# Fitting an antibody Fv to a DUF6894 protein

This site on the DUF6894 domain-containing protein from Sphingomonas sp. Leaf357 posed a mixed chemical problem. Hydrophobic side chains from helices and strands lay among glutamates and beside polar loops, so a binder had to cover nonpolar surface without depriving the polar groups of partners. All structures and outcomes described here were computed predictions, and none was checked by experiment.

Target sequence: MPRYFFNIHNDTLTQDYEGREFASLDAAREYAISETRILAAESVRELGHLILDHRIDILTTGHERVATIRFGDVIKIKPHEIGRKS

Starting Fv: VH: EVQLVESGGGLVQPGGSLRLSCAASEFAIFMYQMSWVRQAPGKGLEWVSVIQILGRIYYADSVKGRFTISRDNSKNTLYLQMNSLRAEDTGVYYCARDYNNSPKYWGQGTLVTVSS VL: DIQMTQSPSSLSASVGDRVTITCQASQDIYNRLNWYQQKPGKAPKLLIFDASKLDTGVPSRFSASGSGTDFTFTISSLQPEDIATYYCHQHYNHPMTFGQGTRLEIK

The predicted pose of the binder on its target:
């Protein structure tokens, strides 16, 4: 039943005043990863770019930051192999 | 620069409905907390509703159950659907992009008049 | 709901005067209080956020202080362009609330 808070950092800070309960920090982290991927997908679709340092911070009721999930943390860019074999 | 343009205001009878729109430019609304704030003629500011980045929504008690905030990210537009309108809903309605959970970038407002 | 009470409701002052407006919250809101200026026919303008921080481009004659339940907004030397209504606003909890406003006039 721990409560976690999800603050969003882009060019400004938007604080989560209500929070949400999760069974564990790992569950809260999985939620934040999923939401970060949704925002990143929207950013690519609507803006045509992605600012990798935009992020969600996970905090405890004591205001301690216990995790940070960046756009750059939740996606992998897999390059096409160039010049293969040769 | 950030720009917000409200539209959809007008004269409506009590019990009627209006849909307000807020077209945003120079930023994407899905990346920010967005608010509606209203002001009755000659009166102070009253916060109406907010939609947060991750989709959580809050309403003032005076409008809860009658008003619905929403957004369409592909049109970069925020909406306020106002049903069961009352005389006390009369006022100028501002759309705002929040900064630190508070209105900072405001439109010019659209007037809603609820009168029999 | 957190009630915000401003004092005074209106005041008149001369150019060059020091002007002080107070705002009291019905519960502890820490530093989560803003000050807005609204000129007739215009949208509100954010002047001060989080109790004491000036927003970008706001003249240094504006200042504010306070925490908890008691907050103060000051114009150090009143200018003619400062004629407006001033609002405090808490963003500590939903529903977010404004004070009732203080109308400032020049004598």
């Amino acid at each position: 039943m721990p409560r976690y808070f999800f603050n969003i950092h882009n060019d400004t800070l938007t604080q989560d005043y209500e929070g949400r309960e999760f069974a564990s920090l790992d569950a809260a982290r999985e939620y934040a990863i999923s939401e970060t991927r949704i925002l990143a997908a929207e950013s690519v679709r609507e803006l045509g770019h992605l600012i990798l340092d935009h992020r969600i911070d996970i905090l405890t009721t004591g205001h301690e930051r216990v995790a940070t999930i960046r756009f750059g943390d939740v996606i992998k860019i897999k390059p096409h192999e160039i010049g293969r074999k040769s | 620069e950030v720009q917000l343009v409200e539209s959809g205001g007008g004269l409506v009878q009590p019990g009627g409905s209006l849909r307000l729109s807020c077209a945003a430019s120079e930023f994407a609304i899905f990346m920010y907390q967005m608010s509606w704030v209203r002001q009755a003629p000659g009166k102070g500011l009253e916060w109406v509703s907010v939609i947060q980045i991750l989709g959580r929504i809050y309403y003032a008690d005076s409008v809860k159950g009658r008003f619905t905030i929403s957004r369409d990210n592909s049109k970069n537009t925020l909406y306020l659907q106002m049903n069961s309108l009352r005389a006390e809903d009369t006022g100028v309605y501002y759309c705002a992009r929040d900064y630190n959970n508070s209105p900072k970038y405001w439109g010019q407002g659209t007037l809603v008049t609820v009168s029999s | 709901d957190i009630q915000m009470t401003q004092s005074p409701s209106s005041l008149s002052a001369s150019v060059g005067d020091r002007v002080t407006i107070t705002c009291q919250a019905s519960q502890d809101i820490y530093n989560r209080l803003n000050w807005y200026q609204q000129k007739p026919g215009k949208a509100p303008k954010l002047l001060i956020f989080d109790a004491s921080k000036l927003d970008t481009g706001v003249p240094s004659r504006f200042s504010a202080s306070g925490s908890g339940t008691d907050f103060t907004f000051t114009i150090s030397s009143l200018q003619p362009e400062d004629i407006a209504t001033y609002y405090c606003h808490q963003h500590y909890n939903h529903p977010m609330t404004f004070g009732q406003g203080t109308r400032l006039e020049i004598k």

The prefixes H: and L: mark the binder's heavy and light chains, each numbered sequentially, and residues without a prefix belong to the target. Each candidate was made from and compared with the working design, the best one up to that point.

## Glycine in place of H:Tyr32, serine in place of H:Ile53, arginine in place of H:Tyr58

Together, these replacements greatly reduced predicted binding. In CDR-H1, H:Tyr32 had hydrogen-bonded to Asp11, while H:Ile53 in CDR-H2 had rested against Ile8, Thr14 and Leu39. Glycine and serine only grazed the target. The arginine formed a salt bridge with Glu18, apparently too little to offset the losses, and the starting design was kept.

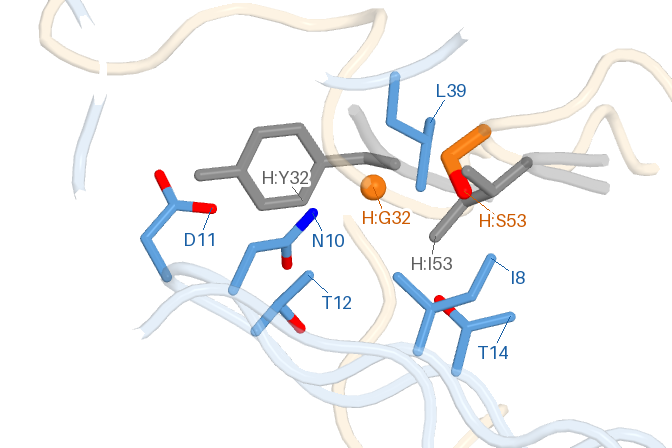
Glycine in place of H:Tyr32 and serine in place of H:Ile53 near Ile8, Asp11 and Leu39, with old side chains gray, new ones orange and target residues blue. The close-ups each come from a single predicted structure, whose polar contacts are dashed; a bond that most other predictions lack is treated as absent in the text.

## Phenylalanine in place of H:Tyr58

Predicted binding improved with phenylalanine at this CDR-H2 position, and the candidate became the working design. Removing the hydroxyl exchanged a hydrogen bond to Glu18 for ring contact with the same residue. Elsewhere, H:Asn100 gained a hydrogen bond to the Gln15 backbone, and H:Arg56 lost its salt bridges to Asp16 and Glu18. Covering Glu18 may have been worth more than a hydrogen bond for which water could compete.

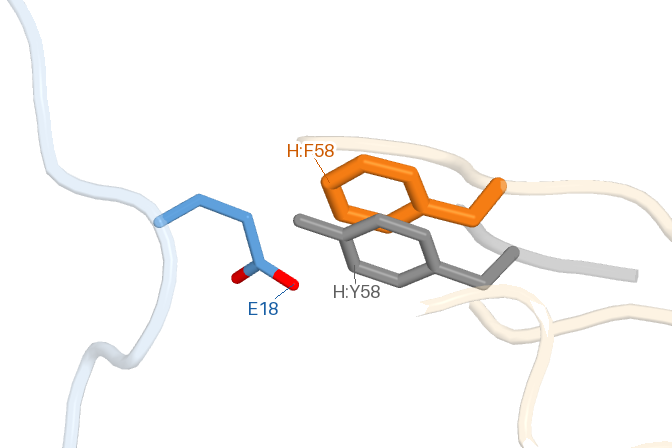
Phenylalanine in place of H:Tyr58, beside Glu18.

## Aspartate in place of H:Asn100

Aspartate in CDR-H3 improved predicted binding and was carried forward. Like the asparagine, it hydrogen-bonded to both the backbone and the side chain of Gln15, but it also settled against that residue. The two side chains have nearly the same shape, so the gain may have come from a closer fit within an existing polar arrangement.

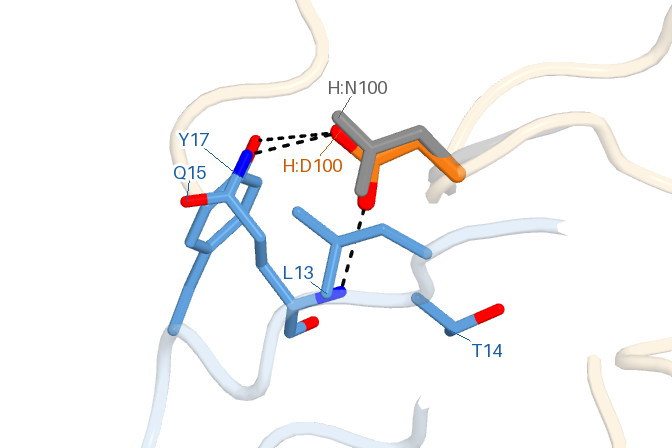
Aspartate in place of H:Asn100, with Leu13, Thr14, Gln15 and Tyr17.

## Proline in place of H:Ile53, methionine in place of H:Leu54, histidine in place of L:Arg32

This candidate showed sharply reduced predicted binding and was dropped. Methionine reached Phe6 and Tyr31, but both altered CDR-H2 positions lost contact with Leu39. In CDR-L1, histidine gave up the arginine's hold on Tyr17. Uncovering Leu39 or constraining the loop with proline could have been costly, although the effects were not separated.

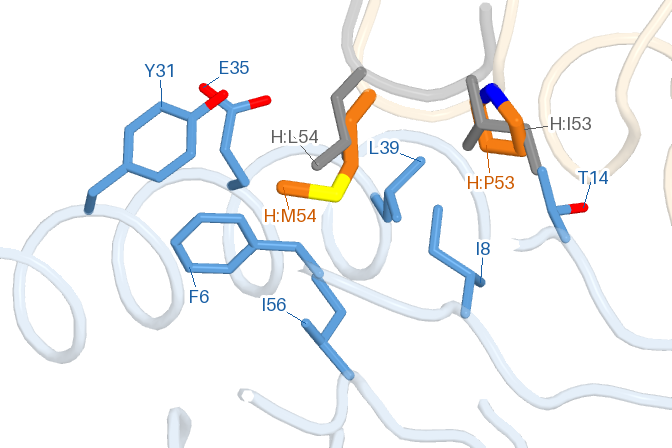
Methionine in place of H:Leu54 and proline in place of H:Ile53, with Phe6, Ile8, Tyr31 and Leu39.

## Serine in place of H:Phe58

Serine reduced predicted binding by a wide margin, so phenylalanine stayed. The ring had lain against Glu18, which the short serine hardly reached. H:Arg56 regained its salt bridge to Asp16 without rescuing the candidate, suggesting that the ring's bulk mattered more than that charge pair.

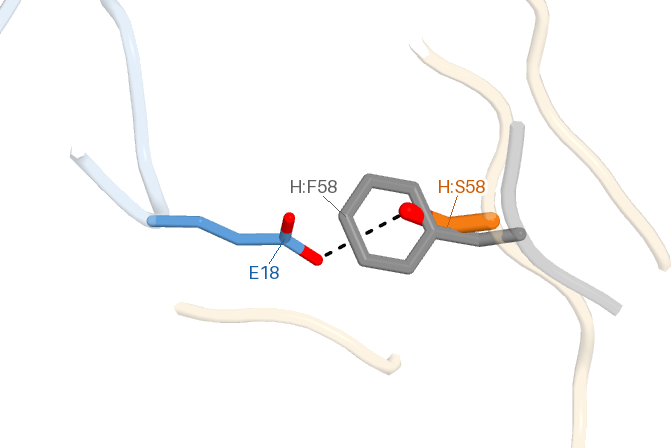
Serine in place of H:Phe58, beside Glu18.

## Valine in place of H:Ile53, glutamate in place of H:Tyr99, aspartate in place of L:Arg32

Predicted binding was greatly reduced, and none of the three was kept. The original residues had met the Ile8 and Leu39 patch, Thr12 and Tyr17, respectively. The candidate could not be placed reliably on the target, so its contacts offered no explanation. Adding negative charge near an already acidic site was one possible cause.

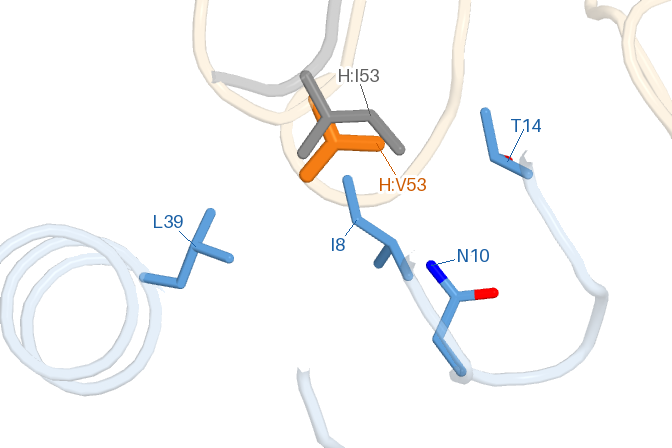
Valine in place of H:Ile53, with Ile8, Asn10, Thr14 and Leu39.

## Tryptophan in place of H:Ile53

Tryptophan alone greatly reduced predicted binding and was discarded. Isoleucine had fitted against Ile8, Thr14 and Leu39, whereas no dependable binding geometry emerged with tryptophan. The indole was probably too large for the space.

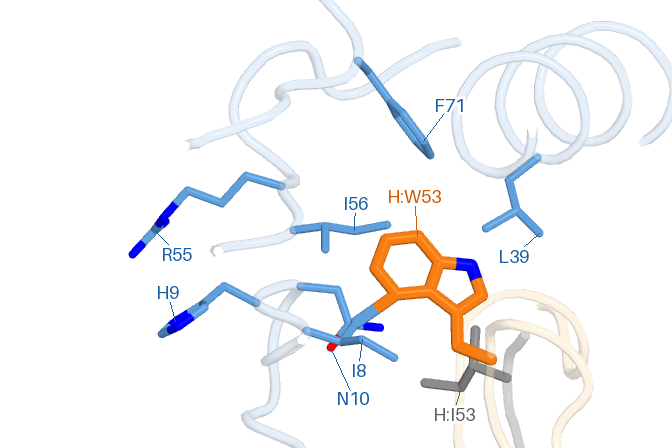
Tryptophan in place of H:Ile53, with Ile8, Leu39, Ile56 and Phe71.

## Histidine in place of L:Arg32

On its own, this replacement left predicted binding essentially unchanged, and the working design retained arginine. Histidine stayed against Tyr17 but lacked the arginine's hydrogen bond to it. That bond therefore seemed dispensable, and the earlier loss with proline and methionine more likely arose in CDR-H2.

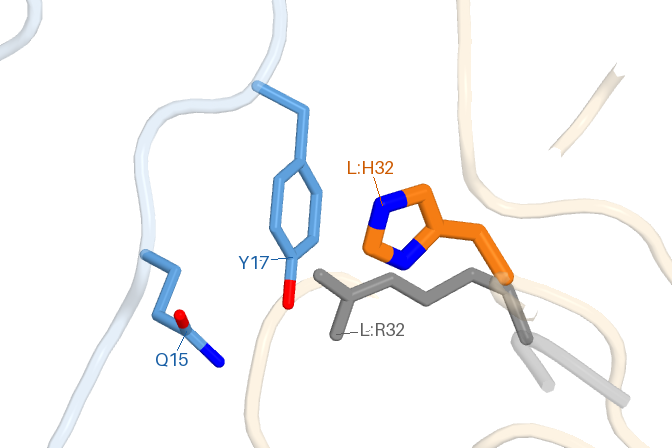
Histidine in place of L:Arg32, with Gln15 and Tyr17.

## Glutamine in place of H:Met31, valine in place of H:Lys104, histidine in place of L:Arg32

The combination strongly reduced predicted binding and was set aside. In CDR-H1, glutamine preserved the methionine's backbone hydrogen bond to Asn10 but no longer nestled against it, and neighbouring H:Tyr32 lost Asp11. H:Arg56 also came close to the like-charged Arg20. Neither lysine nor valine at H:104 had a steady contact. Since histidine alone had been neutral, one or both heavy-chain replacements were the likelier cause.

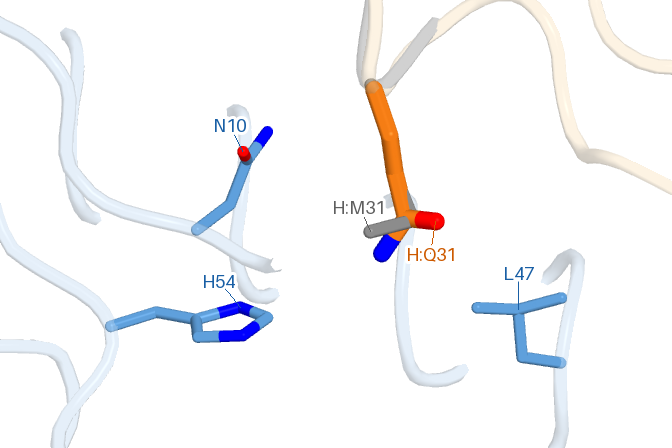
Glutamine in place of H:Met31, with Asn10, Leu47 and His54.

## Asparagine in place of H:Gln33, histidine in place of L:Arg32, arginine in place of L:Tyr92

Predicted binding improved, and all three replacements entered the working design. Asparagine in CDR-H1 only brushed Thr14, as glutamine had, and histidine again lay against Tyr17. In CDR-L3, the tyrosine had skimmed Tyr17, while arginine made light contact with both Tyr17 and Glu18. A positive charge near Glu18 may have helped, but the contacts did not clearly explain the gain, and no single replacement could be credited.

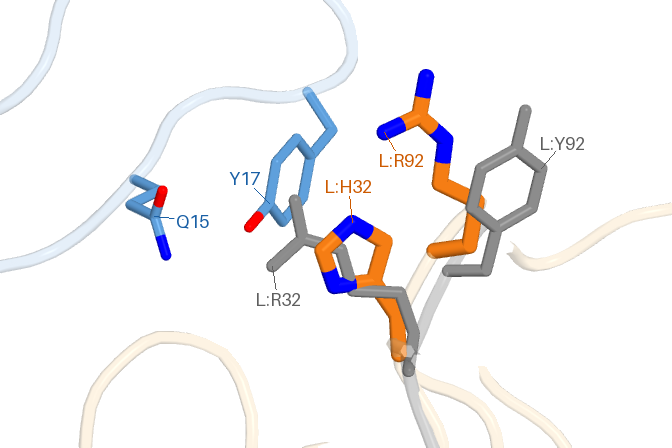
Histidine in place of L:Arg32 and arginine in place of L:Tyr92, with Gln15 and Tyr17.

## Aspartate in place of H:Asn33, lysine in place of H:Arg56, valine in place of H:Asn101

These replacements greatly reduced predicted binding and were not adopted. H:Arg56 had hydrogen-bonded to the Gly19 backbone, and H:Asn101 in CDR-H3 to the Gln15 backbone. Valine has no polar side-chain group and lysine is shorter than arginine, so both bonds may have suffered, but the modelled complex was too uncertain to tell.

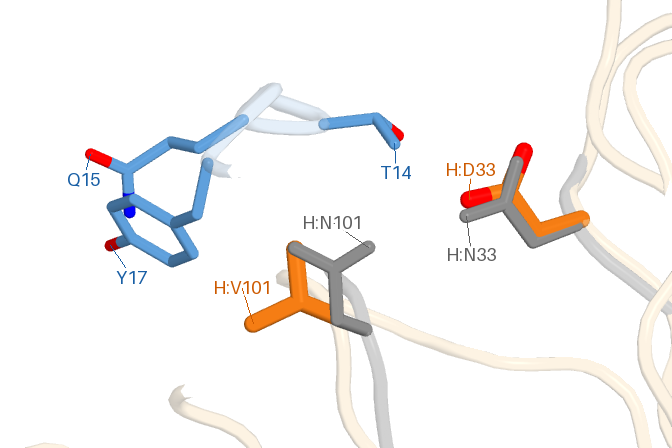
Valine in place of H:Asn101 and aspartate in place of H:Asn33, laid onto the earlier design's pose near Thr14, Gln15 and Tyr17.

## Phenylalanine in place of H:Tyr32

With phenylalanine here, predicted binding was about unchanged, and tyrosine remained. The ring lost the hydrogen bond and close contact with Asp11 and only skimmed Thr12. The Asp11 interaction thus appeared to contribute little overall, perhaps because water could satisfy the carboxylate equally well.

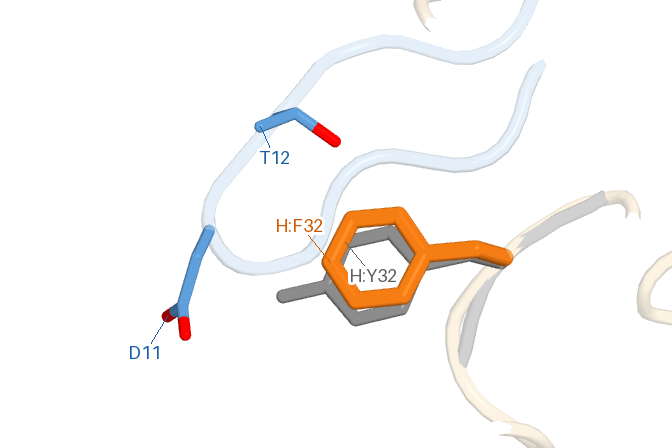
Phenylalanine in place of H:Tyr32, with Asp11 and Thr12.

## Glycine in place of H:Tyr32, phenylalanine in place of H:Ile53, leucine in place of H:Asp100

A large reduction in predicted binding ruled this candidate out. It removed the ring beside Asp11, enlarged the side chain facing Ile8 and Leu39, and put a hydrocarbon where aspartate had bonded to Gln15. Any of these could have hurt, and no trustworthy placement was available to distinguish them.

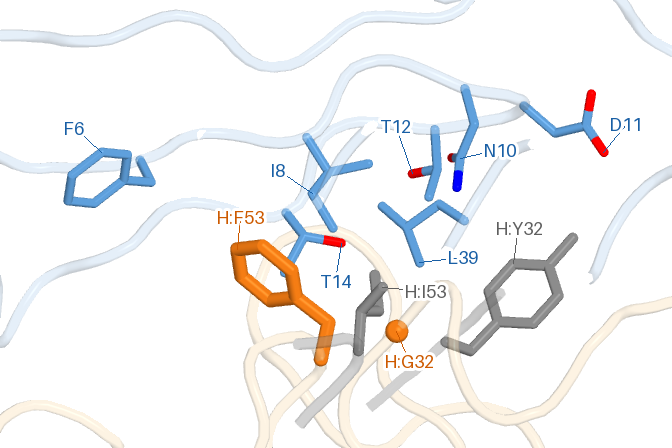
Phenylalanine in place of H:Ile53 and glycine in place of H:Tyr32, with Phe6, Ile8, Asp11 and Leu39.

## Aspartate in place of H:Phe30

Aspartate at this CDR-H1 position greatly reduced predicted binding and was rejected. Phenylalanine had covered a helical surface formed by Glu42, Ser43, Glu46 and Leu47. The new contacts could not be established, but exchanging that ring for a carboxylate beside two glutamates plausibly cost nonpolar contact and added repulsion.

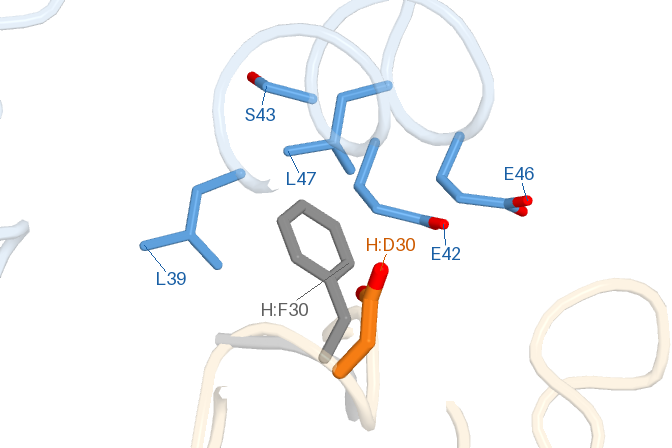
Aspartate in place of H:Phe30, laid onto the earlier design's pose near Glu42, Ser43, Glu46 and Leu47.

## Tyrosine in place of H:Phe30

Predicted binding was much reduced with tyrosine too, and phenylalanine was retained. Of the ring's former partners only Glu42 remained, and H:Leu54 lost Leu39 and Ile56. The added hydroxyl seemed to displace the ring and disturb the neighbouring fit, implying that aromatic character alone was insufficient.

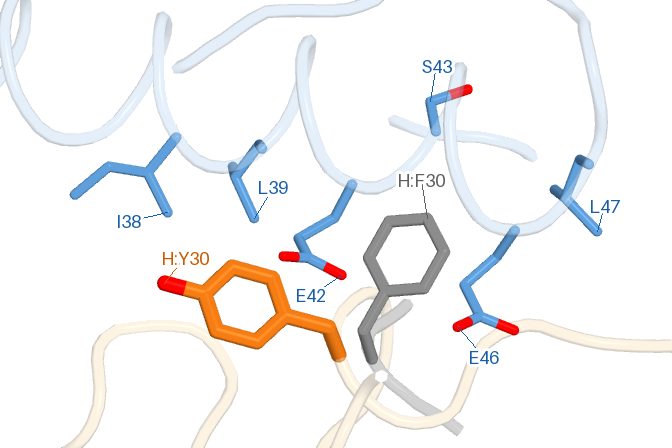
Tyrosine in place of H:Phe30, with Leu39, Glu42, Ser43, Glu46 and Leu47.

## Histidine in place of H:Ile53

Histidine sharply reduced predicted binding, leaving the working design as it was. It still met Ile8 and Leu39 but lost Thr14, and H:Met31 no longer lay against Asn10. A flat, polar ring was probably a poor match for a patch that had accommodated a branched hydrocarbon.

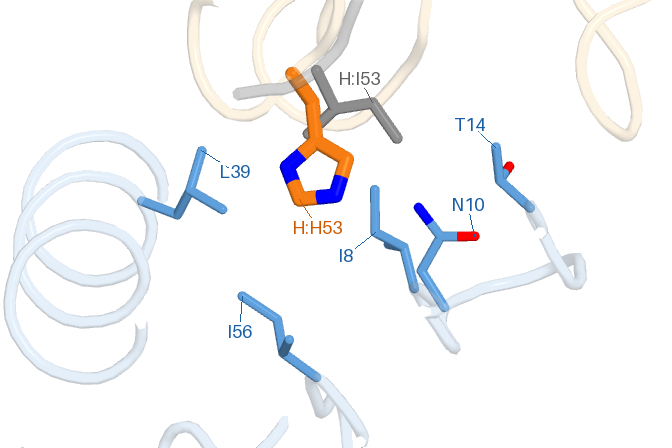
Histidine in place of H:Ile53, with Ile8, Asn10, Thr14 and Leu39.

## Methionine in place of H:Ile53

Predicted binding was greatly reduced by methionine, which was not kept. It maintained contact with Ile8 and Thr14, but both it and H:Leu54 lost Leu39, and H:Phe58 lost its close fit to Glu18. Because methionine is hydrophobic and similar to isoleucine in volume, the result pointed to a requirement for shape.

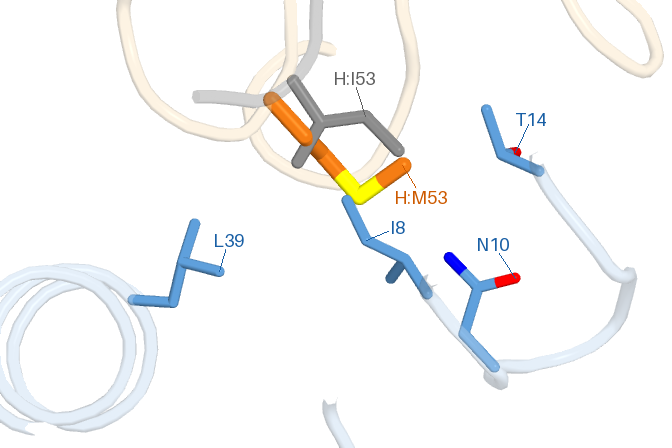
Methionine in place of H:Ile53, with Ile8, Asn10, Thr14 and Leu39.

## The resulting design and what the predictions favored

The best design overall carried asparagine in place of H:Gln33, phenylalanine in place of H:Tyr58, aspartate in place of H:Asn100, histidine in place of L:Arg32 and arginine in place of L:Tyr92. Its predicted binding was greatly improved over the start, and its interface was modelled with confidence.

Final Fv: VH: EVQLVESGGGLVQPGGSLRLSCAASEFAIFMYNMSWVRQAPGKGLEWVSVIQILGRIFYADSVKGRFTISRDNSKNTLYLQMNSLRAEDTGVYYCARDYDNSPKYWGQGTLVTVSS VL: DIQMTQSPSSLSASVGDRVTITCQASQDIYNHLNWYQQKPGKAPKLLIFDASKLDTGVPSRFSASGSGTDFTFTISSLQPEDIATYYCHQHRNHPMTFGQGTRLEIK

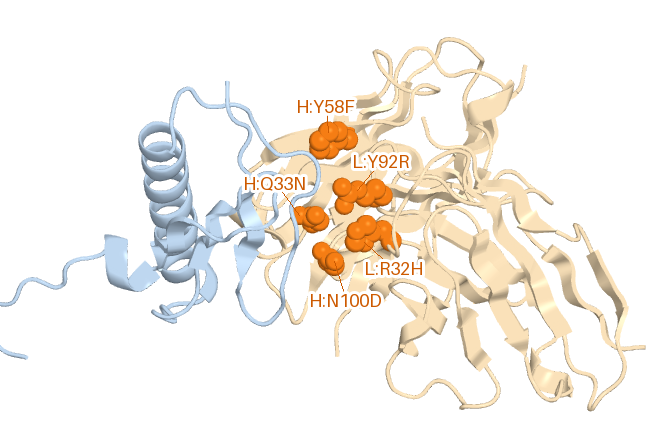
The whole final complex, with the target pale blue, the binder pale orange and side chains that differ from the start as orange spheres.

The predictions favored closely fitted nonpolar side chains: phenylalanine at H:30 against the helical surface from Glu42 to Leu47, isoleucine at H:53 against Ile8, Thr14 and Leu39, and phenylalanine at H:58 over Glu18. H:Leu54 shared the hydrophobic patch and H:Met31 covered Asn10, although neither was varied alone.

Along the target's loops, they favored aspartate at H:100 as the partner for Gln15. H:Asn101, H:Arg56 and L:His94 supplied further hydrogen bonds to Gln15, Gly19 and Glu18, respectively, and H:Tyr99 rested on Thr12, but their individual worth was not isolated. There was more latitude at H:32, which accepted tyrosine or phenylalanine, and at L:32, where either arginine or histidine could lie against Tyr17.

The predictions disfavored a charge or hydroxyl at H:30, shrinking H:58 to serine, and every candidate that replaced H:Ile53, even with another hydrophobic residue. New salt bridges did not compensate in candidates that gave up these fitted contacts.